Q: The target is a site-specific DNA-methyltransferase (adenine-specific): MDVNDTVDAVGFDFIQAPTVECKYFIDDKKGQLELGRGTKDCVIKIEKFESKIISRKPLEFANLETLSMVMLDYDFNGEAFDLDEVFYAEELKKNGYEVRFAEDKVKRQIMVIYIDIFGNEKREIKILSDFNGKRKKVLEK

The starting minibinder is: MRFIFNELKVKNGAVVATAIDEDDPGKIRKVVYDKKKNKILKMFFFDYDTGTILEVNEEFELGNKDRIFKVKADDYDIILFYKASKKKLVVTMS

Structure prediction before any mutation:
Amino acid sequence: MDVNDTVDAVGFDFIQAPTVECKYFIDDKKGQLELGRGTKDCVIKIEKFESKIISRKPLEFANLETLSMVMLDYDFNGEAFDLDEVFYAEELKKNGYEVRFAEDKVKRQIMVIYIDIFGNEKREIKILSDFNGKRKKVLEK
Amino acid sequence: MRFIFNELKVKNGAVVATAIDEDDPGKIRKVVYDKKKNKILKMFFFDYDTGTILEVNEEFELGNKDRIFKVKADDYDIILFYKASKKKLVVTMS
């Protein structure tokens, strides 16, 4: 009997990474009075976030409802995550689920970790050239 | 009930640790720990059998001494024991 088969069956029911779909773009609007900076912002617009949970009691969630936090390492070395900034979903919700940070923070590559309310995580590695999407909608201030 | 935490490989940043209840391994626990600040940023508890979800949204400073934290949930209390000499967090539910 394969020990991995037994462990996988139990673990599989509640240890699955969420599904994440995002848009990645550069926002070159600095807001002259707001920031006074000369830098651009990287934006991760989270469009889909769905947890994969199977429990004895059926659970259903709307899109984005189970997002808890997003963690970034702005200079990921490829081996170990070194937390630089954390974004909590309650704060993200107020801004249309946009994770926003200055472009000049990004070194060679970043690691982004999305964590759901169950503690399951989805990891991705991005480089600056990945932020090449088109901005779909901008609220004027 | 007792949880054992395994630290993920970390240089100077946060550690994402998964705690498993030794008495009920079907419950998933996770603690997000900022090693540089010696602070818990968030804790996650999920009861697979009842579908109960607990998310602790307040940060806890661990300090350089053994610490006992009591976190109130809807149906039960969660007690964390931080062993400073081991830099290890043990979580129990009562």
């Amino acid at each position: 009997m394969d020990v991995n088969d037994t462990v996988d069956a139990v673990g599989f029911d509640f240890i699955q990474a969420p599904t994440v779909e995002c848009k990645y773009f550069i926002d070159d609007k600095k807001g002259q009075l707001e920031l006074g900076r000369g830098t651009k912002d990287c934006v991760i617009k989270i469009e889909k976030f769905e947890s994969k949970i199977i429990s004895r009691k059926p659970l259903e969630f709307a899109n984005l409802e189970t997002l808890s936090m997003v963690m970034l390492d702005y200079d990921f070395n490829g081996e170990a995550f070194d937390l630089d900034e954390v974004f909590y979903a309650e704060e993200l919700k107020k801004n249309g689920y946009e994770v926003r940070f200055a472009e000049d923070k990004v070194k060679r590559q970043i690691m982004v970790i999305y964590i759901d309310i169950f503690g399951n995580e989805k990891r991705e590695i991005k480089i600056l050239s990945d932020f090449n999407g088109k901005r779909k909608k901008v609220l004027e201030k | 009930m007792r949880f054992i935490f395994n630290e993920l490989k970390v240089k100077n940043g946060a550690v994402v640790a998964t705690a498993i209840d030794e008495d009920d391994p079907g419950k998933i626990r996770k603690v997000v720990y900022d090693k540089k600040k010696n602070k818990i940023l968030k804790m996650f508890f999920f009861d697979y059998d009842t579908g109960t979800i607990l998310e602790v949204n307040e940060e806890f400073e661990l300090g350089n001494k053994d610490r006992i934290f009591k976190v109130k949930a809807d149906d039960y209390d969660i007690i964390l024991f931080y062993k400073a000499s081991k830099k290890k967090l043990v979580v129990t539910m009562s």

A: All structures and binding outcomes here are computed predictions, not measurements.

Q: Binder Lys36 and Tyr48, both in loops, bind target Asp82 and Ile54 to Arg56 respectively, while strand residue Glu55 hydrogen-bonds to target Ser68. How do p.Lys36Arg, p.Tyr48Met and p.Glu55Asp change binding?

A: They sharply erode predicted binding, leaving no reliable pose. Aspartate may be too short to reach Ser68, but the three effects cannot be separated.

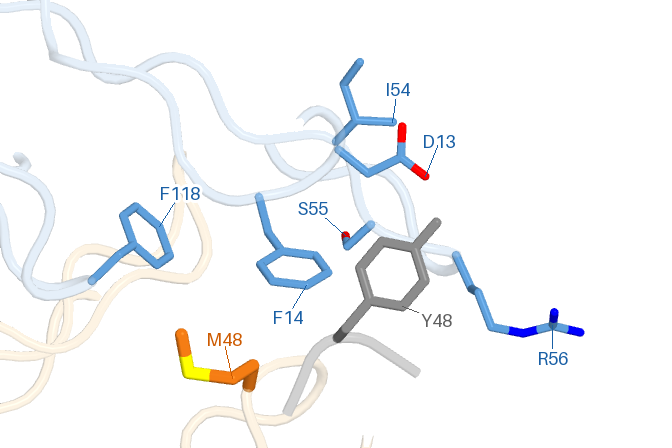
p.Tyr48Met overlaid on the earlier pose near target Ile54 to Arg56, with the old side chain gray, the new orange and target residues blue. Dashes in these pictures mark polar contacts in a single prediction; the text counts only contacts that most of the models share.

Q: Binder loop residue Ala14 touches target Leu83, loop residue Asp21 has no steady partner, and strand residue Ile53 meets target Phe61, Ile117 and Phe118. Could p.Ala14Val, p.Asp21Arg and p.Ile53Ala weaken the interaction?

A: Yes, greatly, the prediction says. No convincing complex forms, perhaps because alanine leaves that hydrophobic patch uncovered.

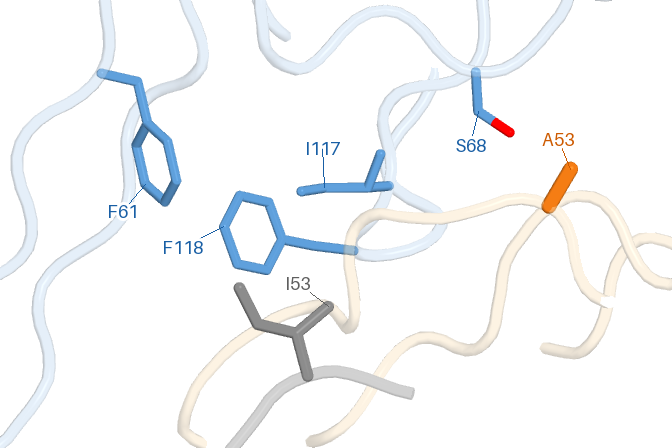
p.Ile53Ala overlaid on the earlier pose near target Phe61, Ile117 and Phe118.

Q: On one binder strand, Phe44 covers target Met69, Ile115 and Ile117 to Gly119, and Phe46 meets target Ile53, Leu59 and Phe118. True or false: p.Phe44Tyr and p.Phe46Trp, with p.Lys36Leu at the salt bridge, change binding very little.

A: False; predicted binding deteriorates severely, with no dependable pose. Leucine cannot pair with target Asp82, and larger aromatics may not fit.

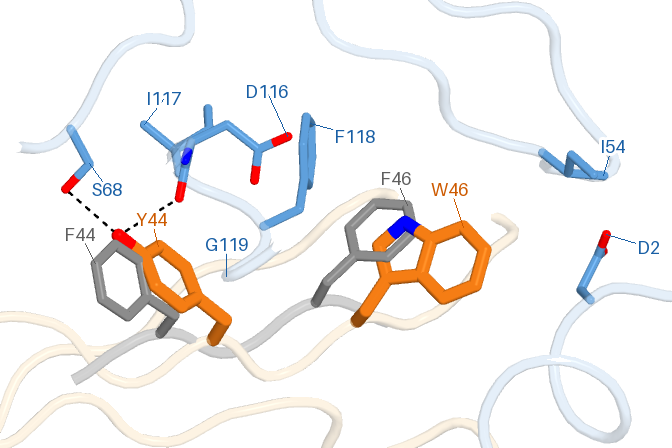
p.Phe44Tyr and p.Phe46Trp near target Ile117 and Phe118.

Q: Binder loop residue Lys9 rests on target Ala80, and Lys36 bridges to target Asp82. What do p.Lys9Arg and p.Lys36Arg do?

A: Predicted binding plainly falls, and the pose becomes uncertain. Both keep their charge, so side-chain shape may matter at one or both sites.

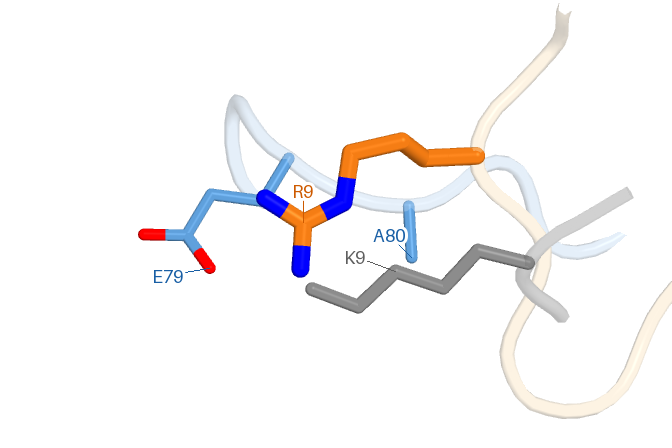
p.Lys9Arg near target Glu79 and Ala80.

Q: Binder strand residue Ile28 grazes target Phe118, which Phe44 also contacts. Could p.Ile28Val and p.Phe44Trp weaken binding?

A: Yes, they likely weaken it greatly. The binder finds no settled position; tryptophan's double ring may overfill the site.

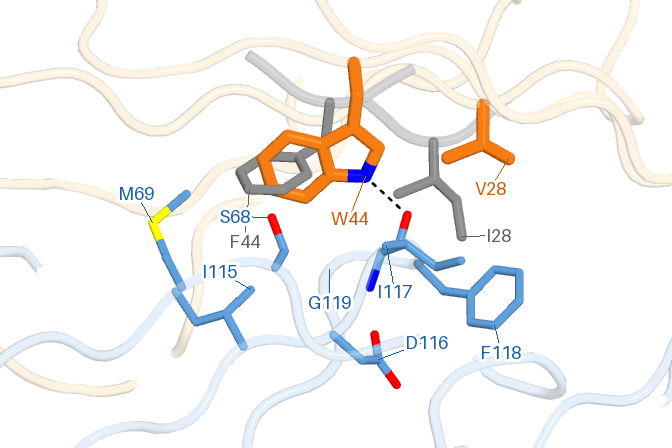
p.Phe44Trp and p.Ile28Val near target Met69, Ile115 and Phe118.

Q: Binder Ala14, Phe46 and Glu55 contact target Leu83, Leu59 and Ser68, respectively. True or false: p.Ala14Val, p.Phe46Leu and p.Glu55Gln make little difference.

A: False; computed binding is far poorer, without a trustworthy pose. Valine could crowd the loop, or leucine could cover too little hydrophobic surface.

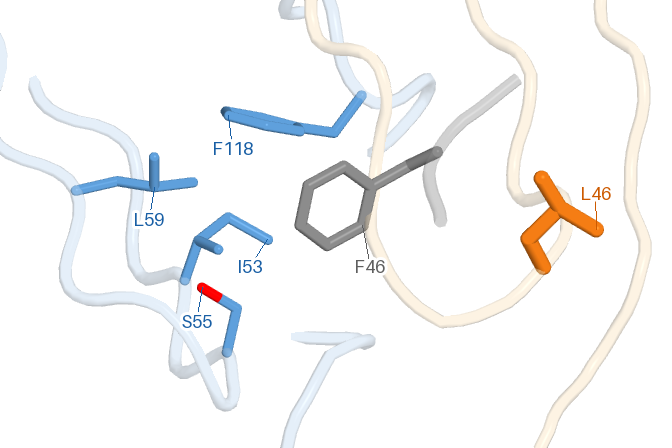
p.Phe46Leu overlaid on the earlier pose near target Ile53, Leu59 and Phe118.

Q: Binder strand residue Lys42 hydrogen-bonds to target Ser68 and lies against Met69 and Tyr88; the binder's loop residue Thr50 brushes target Lys57. What follows from p.Lys42His and p.Thr50Glu?

A: A large predicted loss, with no clear docking. Histidine probably lacks lysine's flexible reach, though neither substitution is isolated.

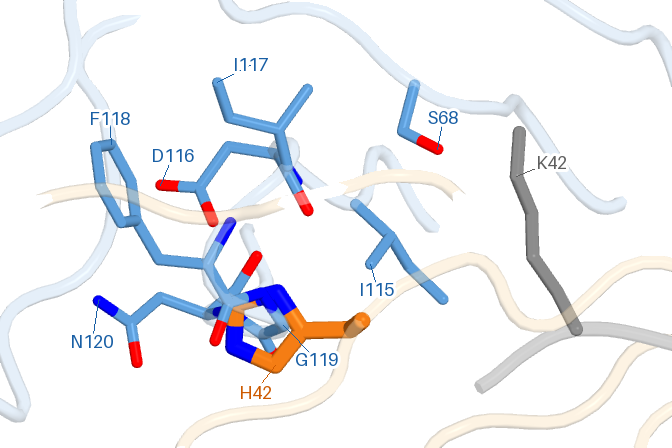
p.Lys42His overlaid on the earlier pose near target Ser68.

Q: Could p.Ile28Tyr and p.Phe44Met, at two binder positions touching target Phe118, weaken the interaction?

A: Yes, it is expected to be far weaker. No reliable arrangement emerges. Methionine lacks the ring's broad face, and tyrosine may add unwelcome bulk.

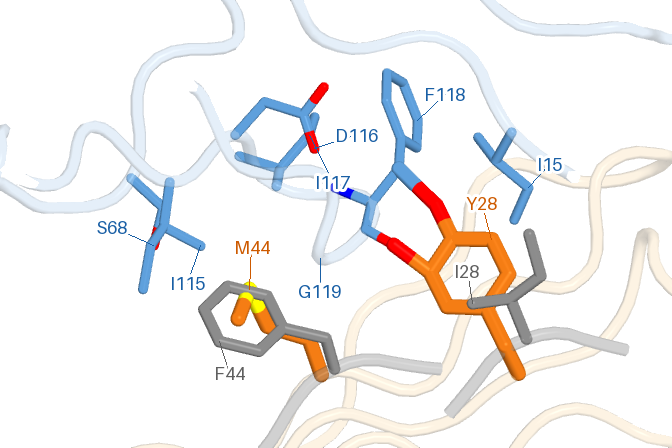
p.Phe44Met and p.Ile28Tyr near target Ile115, Ile117 and Phe118.

Q: Binder strand residue Phe5 has no steady contact, Tyr48 lies on target Phe14 and Ile54 to Arg56, and Glu55 meets target Ser68 and Ile117. True or false: p.Phe5Tyr, p.Tyr48Pro and p.Glu55Gln barely change binding.

A: False; predicted binding improves, and this variant becomes the reference. Pro48 gives up tyrosine's packing but keeps the backbone hydrogen bond to target Arg56 and adds one to Ser55, perhaps by stiffening the loop. Binder Gln55 retains both partners, and Tyr5 gains none. The credit cannot be divided.

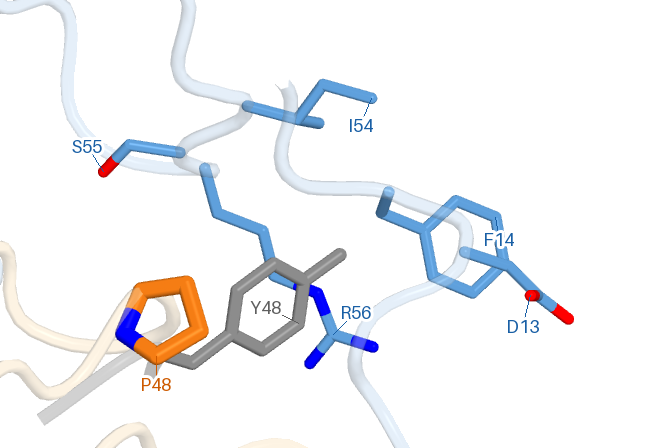
p.Tyr48Pro near target Ile54, Ser55 and Arg56.

Q: Binder Ala14 and strand residue Asp34 both touch target Leu83; strand residue Thr18 has no lasting partner. How do p.Ala14Ile, p.Thr18Val and p.Asp34Glu affect binding?

A: They badly erode it in the prediction, and the pose is unresolved. Two enlarged side chains may crowd target Leu83.

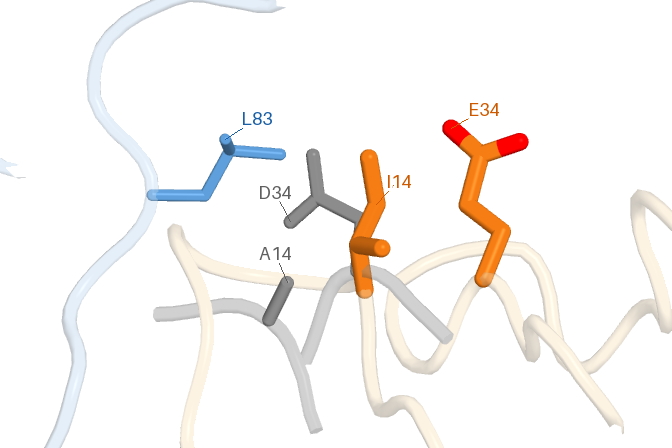
p.Ala14Ile and p.Asp34Glu near target Leu83.

Q: Binder loop residue Pro25 makes no steady contact, while strand residue Val32 sits against target Met69 and Met71. Could p.Pro25Glu and p.Val32Met weaken binding?

A: Yes, a steep drop is predicted, with no credible pose. There may be no room for a longer side chain against those methionines.

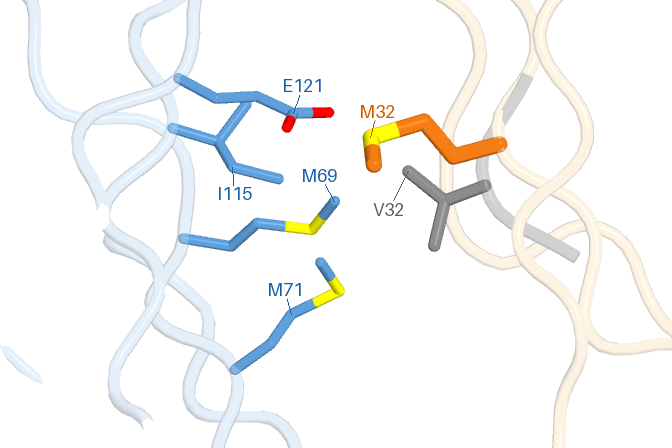
p.Val32Met near target Met69 and Met71.

Q: In one binder loop, Asn12 skims target Asp82, Ala14 touches target Leu83, and Val15 has no steady partner. True or false: p.Asn12Glu, p.Ala14Gly and p.Val15Ala change little.

A: False; modelled binding improves, making this the reference. Binder Glu12 and Gly14 lack steady contacts, but Ala15 now meets target Phe81. Binder Lys36 adds packing against target Asp82 and binder Glu59 hydrogen-bonds to target Tyr88, although binder Lys30 loses its salt bridge to target Glu121. Smaller side chains may let the loop settle differently.

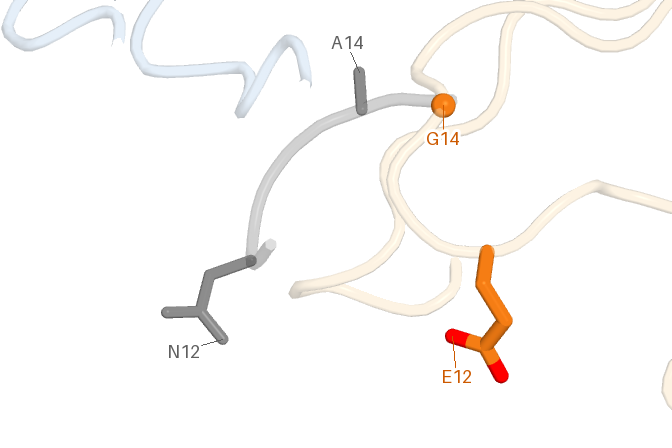
p.Asn12Glu and p.Ala14Gly, with the old binder overlaid on the new pose and no target residue near enough to draw.

Q: Binder Phe46 meets target Ile53, Leu59 and Phe118; binder Thr50 brushes target Lys57; binder Gln55 hydrogen-bonds to target Ser68. What do p.Phe46Leu, p.Thr50Met and p.Gln55Leu do?

A: Predicted binding falls sharply, and the pose shifts. Leu46 keeps only target Phe118, Leu55 keeps target Ile117 but loses the hydrogen bond, and Met50 remains peripheral. Binder Ile53 also leaves target Ile117. Lost hydrophobic coverage and the missing polar group probably both contribute.

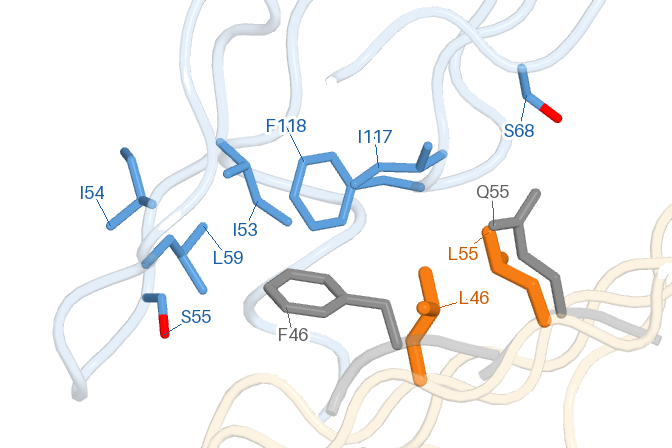
p.Phe46Leu and p.Gln55Leu near target Leu59, Ser68, Ile117 and Phe118.

Q: Binder Phe44 and Gln55 both contact target Ser68 and Ile117. Could p.Phe44Trp and p.Gln55His weaken the interaction?

A: Yes, a much weaker one is expected, with no firm placement. Two bulkier, rigid side chains may compete for limited space.

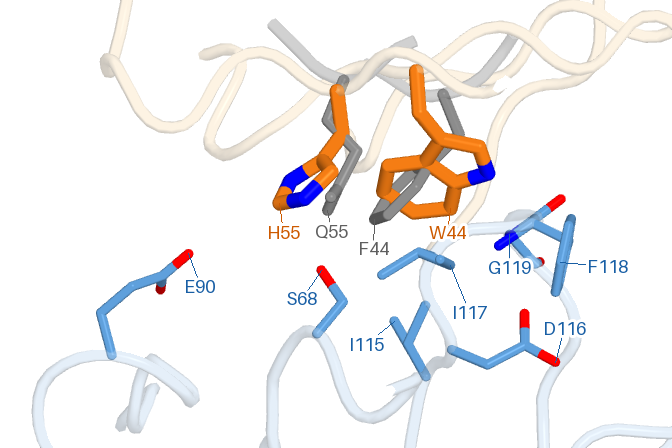
p.Phe44Trp and p.Gln55His near target Ser68 and Ile117.

Q: Binder Phe44 covers the patch around target Ile115, and loop residue Glu59 hydrogen-bonds to target Tyr88. True or false: p.Phe44Met and p.Glu59Ala hardly alter binding.

A: False; predicted binding plainly deteriorates. Met44 keeps target Ile115 and Ile117 but loses Ser68, Met69, Phe118 and Gly119, while binder Ala59 cannot make the hydrogen bond. Hydrophobicity alone seems insufficient at position 44.

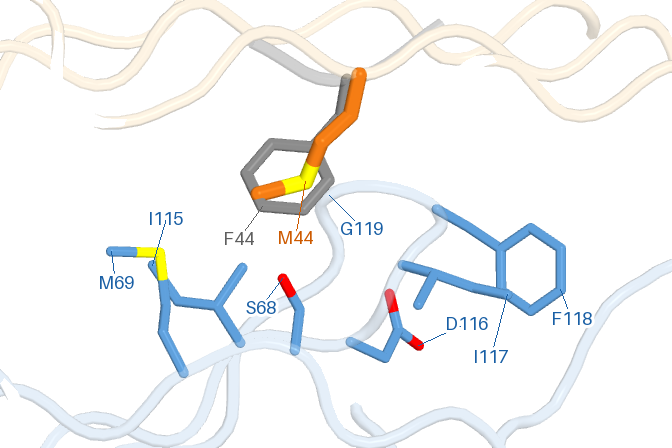
p.Phe44Met near target Met69, Ile115, Ile117 and Phe118.

Q: Binder Gly14 has no steady partner, and Val32 touches target Met69 and Met71. How do p.Gly14Ser and p.Val32Ala change binding?

A: They greatly boost predicted binding, and the variant becomes the reference. Ser14 hydrogen-bonds to target Glu121, while Ala32 keeps only target Met69. The backbones of binder Gly13 and Ala15 gain hydrogen bonds to target Glu79 and Glu121, respectively. These gains apparently outweigh binder Glu12 nearing the like-charged Glu79, and binder Lys30 losing its hydrogen bond to target Gly119. Alanine may make room for the loop that serine anchors, but neither is tested alone.

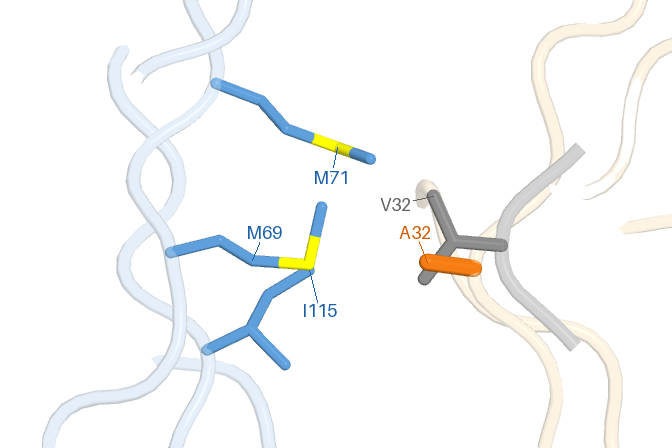
p.Val32Ala near target Met69, Met71 and Ile115.

Q: Binder Gly26, in a loop, and Ile79, in a strand, have no steady target contacts. Could p.Gly26Asp and p.Ile79Thr weaken binding?

A: Unlikely; it is predicted to stay similar, and the reference stands. Asp26 only grazes target Phe14 and Thr79 gains no partner, so both seem peripheral.

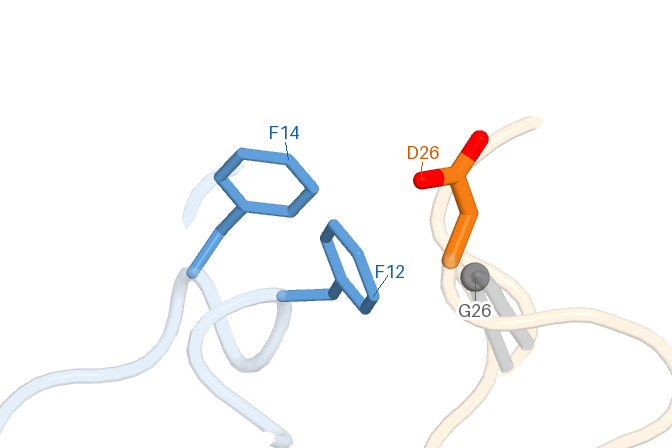
p.Gly26Asp near target Phe12 and Phe14.

Q: Binder Gln55 hydrogen-bonds to target Ser68, while the binder's loop residue Glu61 has no regular contact. True or false: p.Gln55Leu and p.Glu61Leu change binding very little.

A: False; computed binding deteriorates greatly, leaving the pose in doubt. Leucine's inability to hydrogen-bond to Ser68 is a plausible cause.

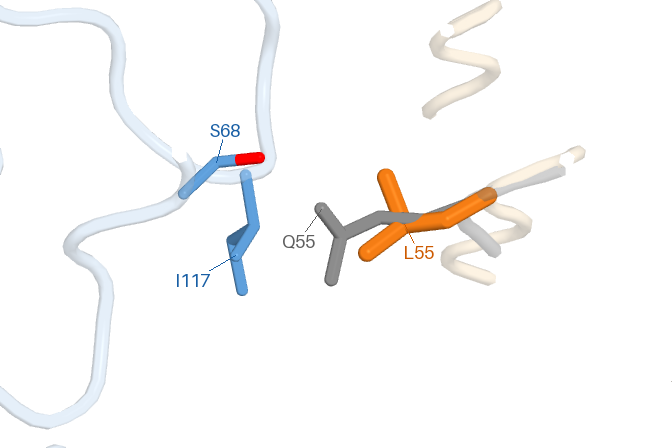
p.Gln55Leu near target Ser68 and Ile117.

Q: Binder Ala15 contacts target Met71, Phe81 and Glu121; strand residue Lys30 touches target Gly119 and hydrogen-bonds to Asn120. What do p.Ala15Gly and p.Lys30Leu do?

A: They strongly erode predicted binding, and no dependable complex remains. Glycine removes a packing methyl group and may loosen the loop, while leucine lacks lysine's hydrogen-bonding tip.

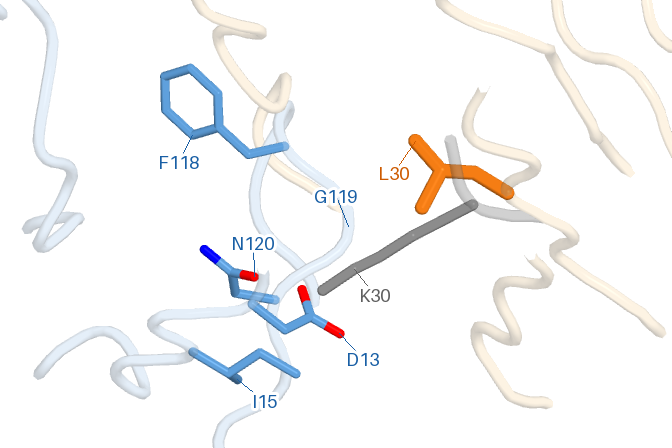
p.Lys30Leu overlaid on the earlier pose near target Gly119 and Asn120.

Q: Which design is best overall?

A: The reference carrying p.Phe5Tyr, p.Asn12Glu, p.Ala14Ser, p.Val15Ala, p.Val32Ala, p.Tyr48Pro and p.Glu55Gln. It is predicted to bind far better than the start, with a confidently modelled interface.

Its sequence is: MRFIYNELKVKEGSAVATAIDEDDPGKIRKVAYDKKKNKILKMFFFDPDTGTILQVNEEFELGNKDRIFKVKADDYDIILFYKASKKKLVVTMS

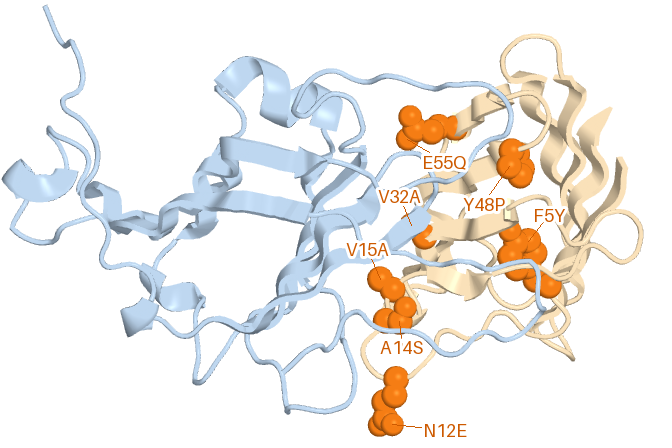
The final complex, with the target pale blue, the binder pale orange and side chains differing from the start as orange spheres.

Q: What does this target want from a binder?

A: The predictions favor binder Phe44, Phe46 and Ile53 over the hydrophobic surface around target Ile117 and Phe118. They favor small residues at binder positions 14, 15 and 32, with Ser14 and the loop backbone engaging target Glu121, and Pro48 pairing through its backbone with target Ser55 and Arg56.

Long polar binder side chains complete the interface: Lys42 and Gln55 at target Ser68, Lys36 at target Asp82 and Asp84, Lys30 at target Asn120, and Glu59 at target Tyr88.

Because substitutions always come in groups, individual effects remain inferences. Still, the predictions argue against resizing the two phenylalanines, adding branched bulk at 14, lengthening 32, or replacing those polar contacts with hydrophobic side chains.